# Mutating a minibinder against ribosomal protein uL18

The target is large ribosomal subunit protein uL18 from Bacteria candidate phyla.

Target sequence: MSISDKQRLRTARARRTRARMHGTAACPRLSVFRSAKHFSAQLIDDDAGRTLAAVSDKGIQAESPTAAAQQLGVLMASQAKNIKVDCVVFDRGAYAYHGRVKAFADGARSGGLIF

Starting binder: SPEEEEEEFEKIYEQLKAGINKGLPKEDLLRVLDNNADDVADMDDISEKAKKLFFEFYDEIEEAIEKGKLDEKVLKKEFKKLMKKLKKVQ

Predicted structure:
Amino acid sequence: MSISDKQRLRTARARRTRARMHGTAACPRLSVFRSAKHFSAQLIDDDAGRTLAAVSDKGIQAESPTAAAQQLGVLMASQAKNIKVDCVVFDRGAYAYHGRVKAFADGARSGGLIF
Amino acid sequence: SPEEEEEEFEKIYEQLKAGINKGLPKEDLLRVLDNNADDVADMDDISEKAKKLFFEFYDEIEEAIEKGKLDEKVLKKEFKKLMKKLKKVQ
């Protein structure tokens, strides 16, 4: 790899790092919210400024909070399929990638979402 | 654990493979790659040695995407290298 190639890759990587989490109708932003008791998620079209789908764990019966989050991920993937969305921008914000957040992501991926 | 590390990297491989098979453009493939790299960096159940190996894989896949050369054959080749190296350090 030439020095010029390495410089181009570093520049491209820096542009991607500066790119904000931004959803479109074709590839919406999958934004999650976690409180002590509840977990929810939305598919957001940031160009249109509107929510395309939303799910919440209120009323989901599961063995544990992580099992509920995993089921919610599968549900979100099903909602995305209904609106013909396969690809999303996963926006977990400052939440650590473990626990309910990771279980949700696992469920969403198992249901066919690509992120 | 060795099993958890392998499982997590296999999930990432399958996501990249799905993106290739769906015909995602370069920008979306890079986003999938970067998201999974951010998640790997944040995981407690993946050793620092395994993370280092993953980021060697990341660099190769990123370069292949940027050059328009990533396909399932290239992805599989690089993933096999990662998993071979991972088993050596476990």
């Amino acid at each position: 790899m030439s020095i010029s190639d390495k410089q181009r890759l570093r520049t491209a990587r820096a542009r991607r790092t500066r790119a904000r989490m931004h959803g479109t109708a074709a590839c919406p932003r999958l934004s999650v919210f976690r409180s002590a008791k509840h977990f929810s998620a939305q598919l957001i079209d940031d160009d249109a400024g509107r929510t395309l789908a939303a799910v919440s764990d209120k009323g989901i019966q599961a063995e544990s909070p992580t099992a509920a989050a995993q089921q919610l991920g599968v549900l979100m993937a099903s909602q995305a399929k209904n609106i013909k969305v396969d690809c999303v921008v996963f926006d977990r914000g400052a939440y650590a990638y473990h626990g309910r957040v990771k279980a949700f992501a696992d469920g969403a991926r198992s249901g066919g979402l690509i992120f | 654990s060795p099993e958890e590390e392998e499982e997590e990297f296999e999930k990432i491989y399958e996501q990249l493979k799905a993106g290739i098979n769906k015909g995602l453009p370069k920008e979306d493939l890079l986003r999938v790659l970067d998201n999974n790299a951010d998640d790997v960096a944040d995981m407690d159940d993946i050793s620092e040695k395994a993370k280092k190996l993953f980021f060697e894989f990341y660099d190769e896949i990123e370069e292949a995407i940027e050059k328009g050369k990533l396909d399932e054959k290239v992805l599989k080749k690089e993933f096999k290298k990662l998993m071979k190296k991972l088993k050596k350090v476990q």

Every structure and binding outcome here is computed, and none is measured.

## 1. Q15E

The starting design is our first incumbent, the design to beat. Its Q15, in helix 1, rests against target R109 and hydrogen-bonds to the backbone of target F115. Would we regret ordering Q15E?

Prediction: Probably; modelled binding gets far worse. The mutant has no reliable placement on the target. Glutamate cannot donate a hydrogen bond as glutamine can, which may explain the loss.

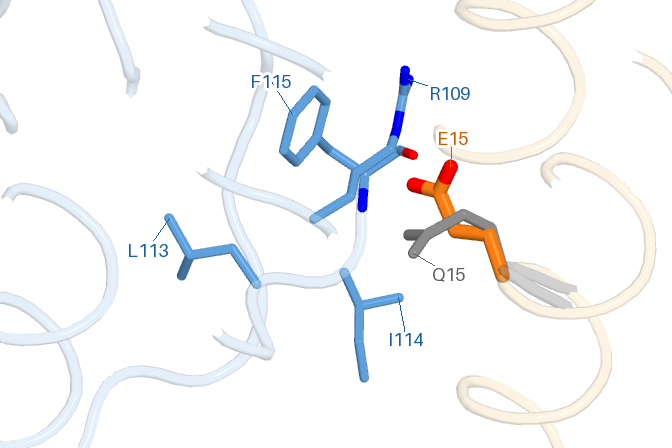
Q15E overlaid on the earlier pose, with the old side chain gray, the new one orange, and target residues, including R109 and F115, blue. The close-ups each come from a single predicted structure, whose polar contacts are dashed; the text goes by what most predictions agree on, which may be fewer bonds.

## 2. N36S

Binder N36, in helix 2, hydrogen-bonds to target R109 and the target's F115 backbone. Judge N36S: does binding drop?

Prediction: No, computed binding holds about steady. Serine makes no lasting target contact, so those bonds appear dispensable here. The incumbent stays.

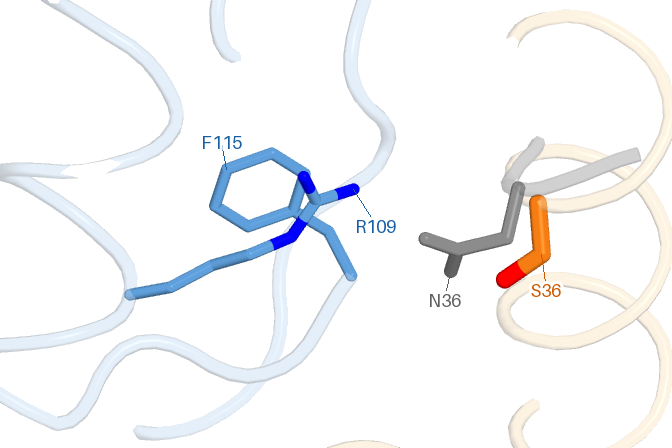
N36S beside target R109 and F115.

## 3. K11Y

Binder K11, in helix 1, forms a salt bridge with target D106. Should we prioritize K11Y?

Prediction: No, expected binding falls sharply, and K11 stays. No dependable complex emerges, plausibly because neutral, bulky tyrosine cannot replace the charge pairing.

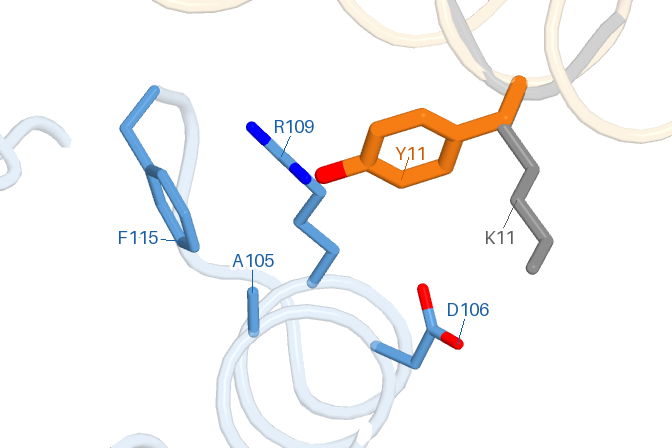
K11Y overlaid on the earlier pose, near target D106 and R109.

## 4. K22Q+L30R

In binder helix 1, K22 lies against target D86 and I114, forming a salt bridge with the aspartate. In helix 2, L30 touches target R16. Will K22Q+L30R bind worse?

Prediction: Yes, far worse in the model, which cannot place it with confidence. Losing a salt bridge could hurt, as could bringing two arginines together, but the pair does not separate these causes. The incumbent stays.

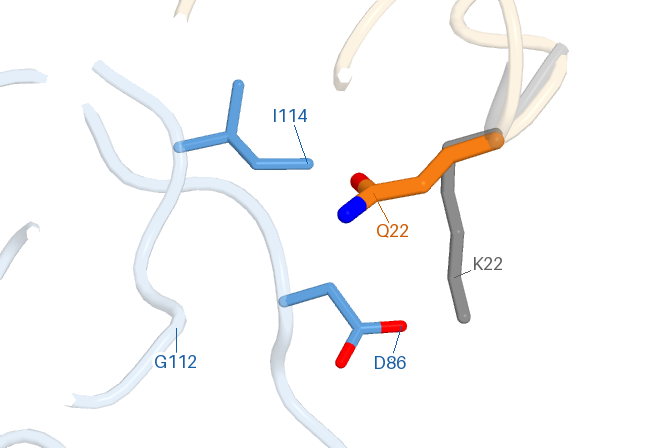
K22Q overlaid on the earlier pose, near target D86 and I114.

## 5. R31L+D42M

Both positions are in binder helix 2. R31 touches target V89, while D42 forms a salt bridge with target R92, leans on target Y97 and hydrogen-bonds to its backbone. Is R31L+D42M an order we would regret?

Prediction: Probably; predicted binding is much weaker, and neither mutation is kept. The binding arrangement becomes uncertain. Removing the aspartate's polar bonds is a plausible cause, though R31L may contribute.

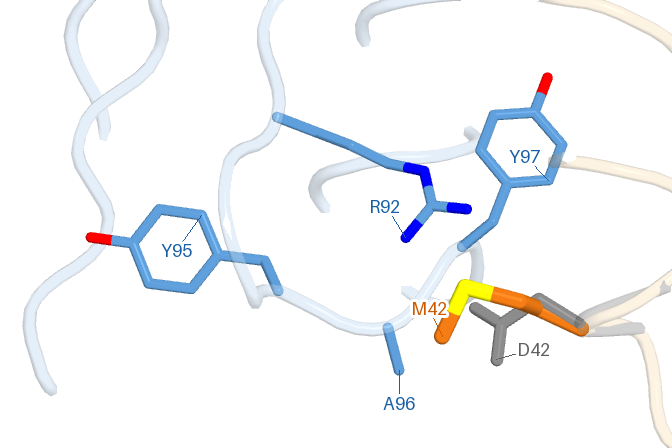
D42M overlaid on the earlier pose, near target R92 and Y97.

## 6. D28V

Binder D28, in helix 2, sits against target C87. Consider D28V: does binding drop?

Prediction: No, modelled binding climbs, and this mutant becomes the incumbent. Valine keeps the contact and probably suits the fairly nonpolar cysteine better than a carboxylate does. Elsewhere, binder L24 now reaches target I114, while binder K11 comes near the like-charged target K102.

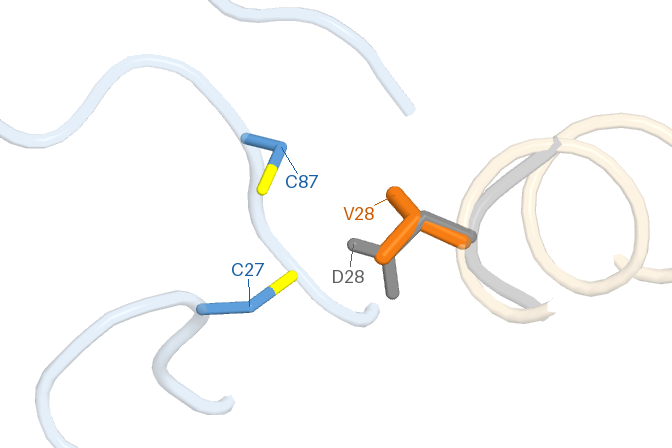
D28V beside target C27 and C87.

## 7. Q15F+L24I

Binder Q15 touches target R109 and bonds to the target's F115 backbone. L24, in the binder loop after helix 1, contacts target C87 and I114. Does Q15F+L24I deserve priority?

Prediction: No, computed binding falls steeply, and the incumbent stays. No convincing pose is found. Phenylalanine cannot make glutamine's hydrogen bond, and isoleucine branches differently from leucine; either could matter.

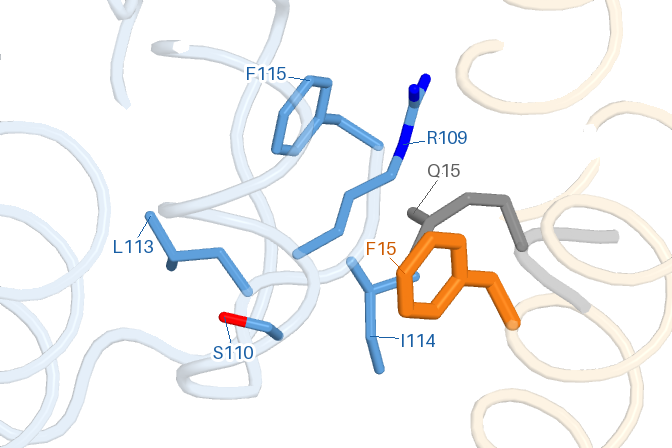
Q15F with target R109, I114 and F115.

## 8. R31G

In the incumbent, R31 of helix 2 only grazes target H22 and V89. Is R31G going to bind worse?

Prediction: No, it is expected to bind about equally, so the incumbent stays. Glycine brushes target R20, binder D34 and F55 gain contact with target R13, and binder M43 meets target K102. The arginine seems to add little, or the new contacts offset its loss.

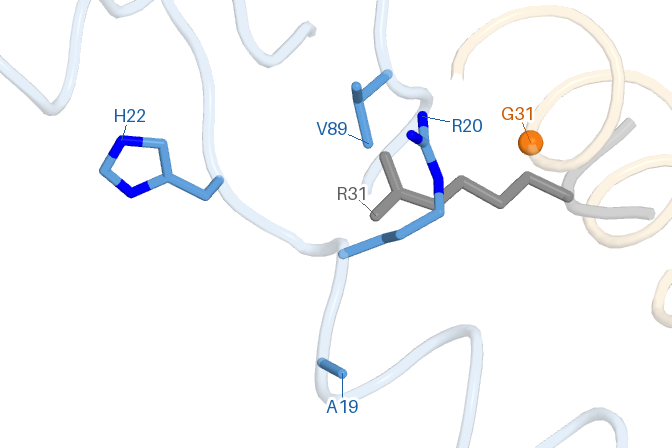
R31G with target R20, H22 and V89.

## 9. Q15S+Y58W

Binder Q15 engages target R109 and F115, while Y58, in binder helix 3, hydrogen-bonds to target R16. Would we regret making Q15S+Y58W?

Prediction: Probably; modelled binding gets worse, and the pair is dropped. Serine hydrogen-bonds to target R109 and the F115 backbone, but tryptophan only skims target R10, R13 and A14.

The pose shifts. Binder N36 loses its bond to the target backbone, and binder E8 nears the like-charged target D106. These changes may outweigh the benefits at target K102, which gains a salt bridge with binder D45 and parts from binder K11. Neither mutation can be blamed alone.

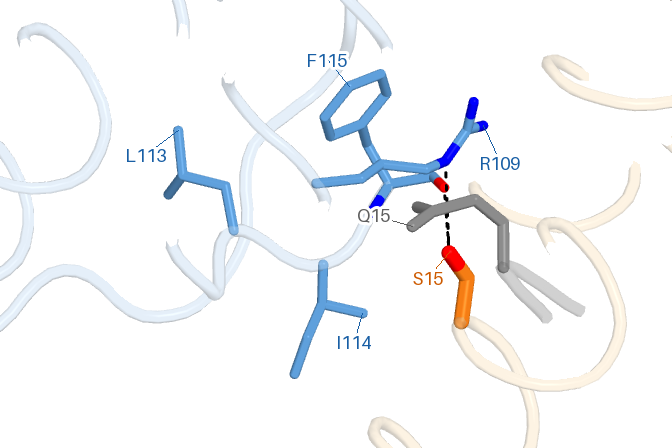
Q15S with target R109, I114 and F115.

## 10. D42N

Binder D42, in helix 2, pairs with target R92 and hydrogen-bonds to the target's Y97 backbone. Judge D42N: does binding fall?

Prediction: Yes, predicted binding drops a long way, and D42 stays. Asparagine makes only glancing contact with target R92, and both bonds are gone. Since the two side chains are similar in size, the negative charge is probably what matters.

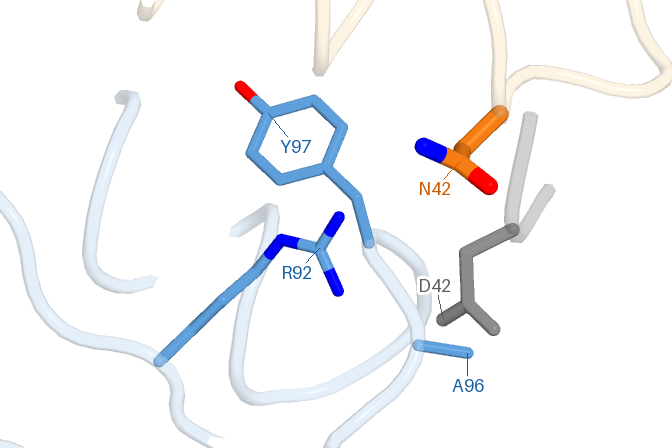
D42N beside target R92, A96 and Y97.

## 11. D42W

Take the same binder aspartate, bonded to target R92 and Y97. Should D42W move up our queue?

Prediction: No, expected binding is far weaker, with no trustworthy pose, so the incumbent stays. Tryptophan adds bulk, but like asparagine and methionine it also lacks the carboxylate, suggesting a shared cause.

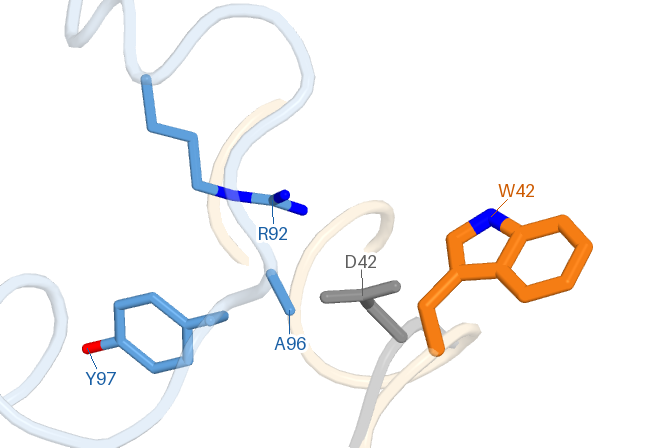
D42W overlaid on the earlier pose, near target R92 and Y97.

## 12. V32N

Binder V32, in helix 2, nestles against target F115. Will V32N bind worse?

Prediction: Yes, computed binding is far worse, and V32 stays. Asparagine still touches target F115, but the pose moves. Binder R31 and D34 gain contacts with target V89 and R15, respectively, while binder L24, V28 and N36 lose their links to target I114, C87 and the F115 backbone. A polar amide likely suits this hydrophobic spot poorly.

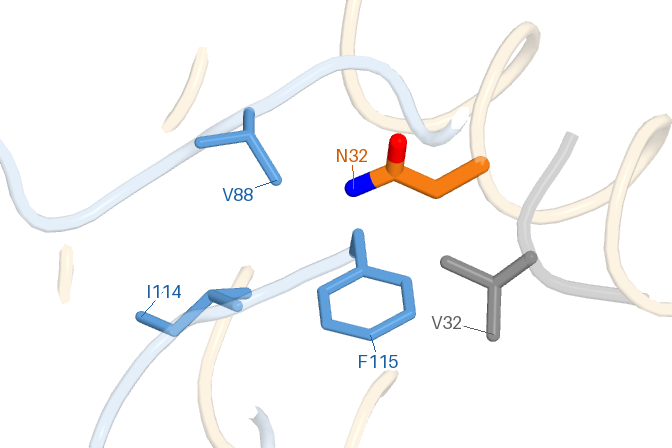
V32N with target V88, I114 and F115.

## 13. D39M

Binder D39, in helix 2, forms a salt bridge with target R92 and touches target Y97. Is D39M something we would regret ordering?

Prediction: No, it greatly improves modelled binding and becomes the incumbent. Methionine gives up the salt bridge and settles against target F90, Y97 and F115. Its flexible, nonpolar side chain probably fits this aromatic cluster without the cost of burying a charge. Binder M43 also meets target K102, and binder E8 nears the like-charged target D106.

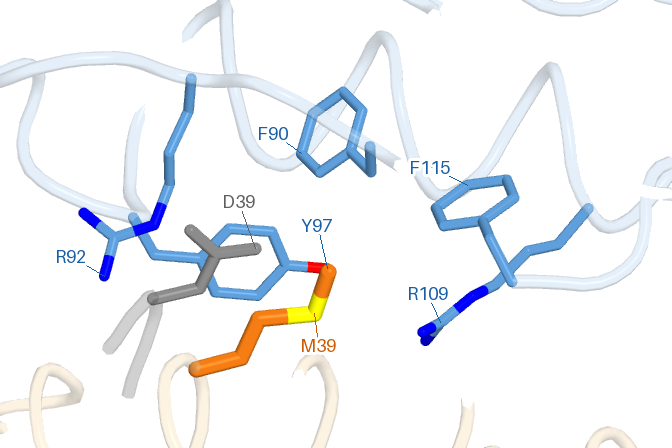
D39M with target F90, R92, Y97 and F115.

## 14. D44P

D44, in the binder loop after helix 2, has no consistent target contact. Weigh D44P: does binding drop?

Prediction: No, predicted binding stays roughly level, and the incumbent remains. Proline finds no regular partner either, and the loop apparently tolerates its rigidity.

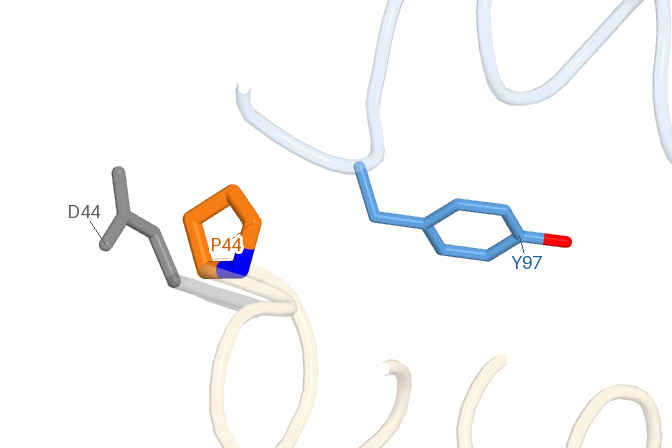
D44P with target Y97.

## 15. Y58F

Binder Y58, in helix 3, now lightly brushes target R13. Should we prioritize Y58F?

Prediction: There is no particular reason to; expected binding is essentially unchanged, and Y58 stays. Phenylalanine has no persistent target contact, so the hydroxyl seems unimportant here. Binder E8 and M43 also part from target D106 and K102, respectively.

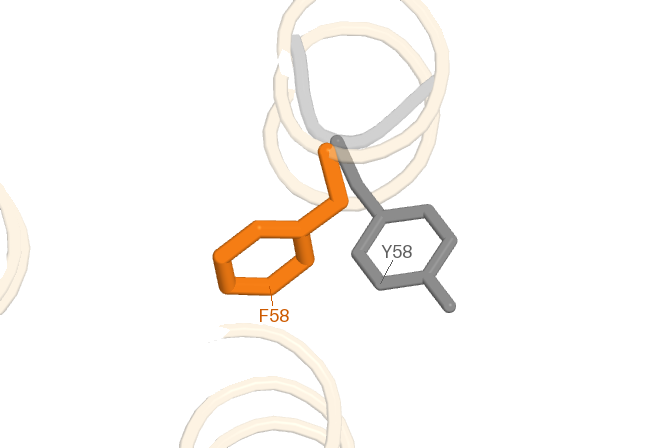
Y58F, with the old binder overlaid on the new pose and no target residue close enough to draw.

## 16. E27K+F55L

Binder E27, in helix 2, makes no sustained target contact, while F55, in helix 3, rests on target R10. Is E27K+F55L going to bind worse?

Prediction: No, it is predicted to bind better, and both mutations are kept. Lysine has no steady partner, leucine still touches target R10, and binder M43 loses contact with target K102. The contacts do not explain the gain, and neither mutation can take sole credit.

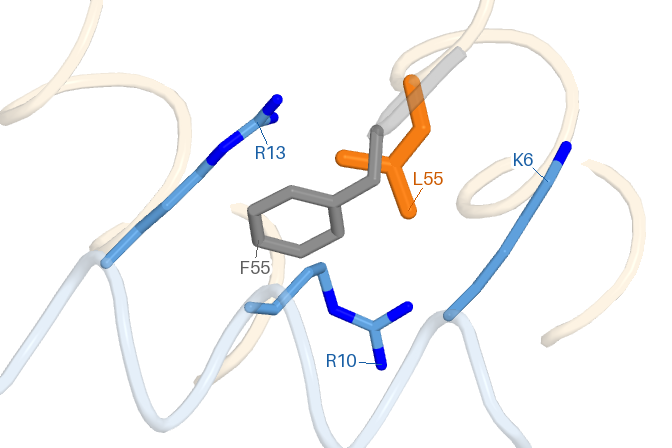
F55L with target K6, R10 and R13.

## What the target wants

The best design is D28V+D39M+E27K+F55L, predicted to bind far better than the start, with a confidently modelled interface.

Final binder: SPEEEEEEFEKIYEQLKAGINKGLPKKVLLRVLDNNADMVADMDDISEKAKKLFLEFYDEIEEAIEKGKLDEKVLKKEFKKLMKKLKKVQ

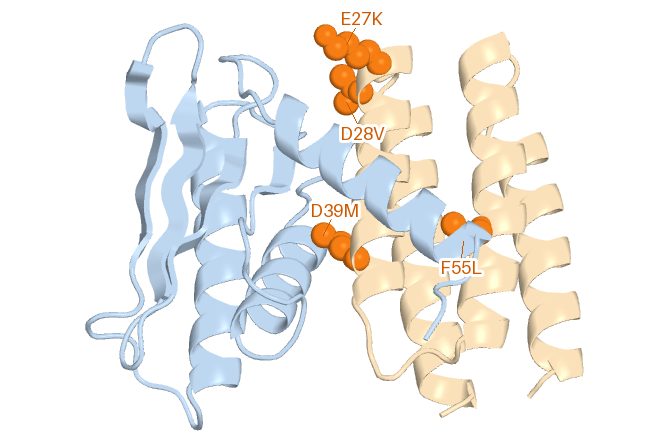
The final complex, with the target pale blue, the binder pale orange and the side chains that differ from the start as orange spheres.

The predictions favor nonpolar side chains where binder helix 2 meets nonpolar target surface: methionine at 39 against target F90, Y97 and F115, valine at 32 against target F115, and valine at 28. That last residue touches target C87 when introduced, although the contact does not persist in the final model.

Around this core, they favor keeping specific polar partners: binder D42 for target R92 and the Y97 backbone, binder K11 for target D106, and binder Q15 for target R109 and the F115 backbone. Binder K22 and L24 both cover target I114, but they are mutated only in pairs, so their individual importance is uncertain. The same caution applies to the gain from E27K+F55L.

Binder positions 31, 36, 44 and 58 tolerate the single mutations tried. The predictions argue against removing the charge at 42, or placing tyrosine at 11, glutamate at 15 or a polar amide at 32. They also favor judging each salt bridge by its surroundings: binder D39 and D42 both start out paired with target R92, yet 42 does best as aspartate, while 39, within reach of the aromatic cluster, does much better as methionine.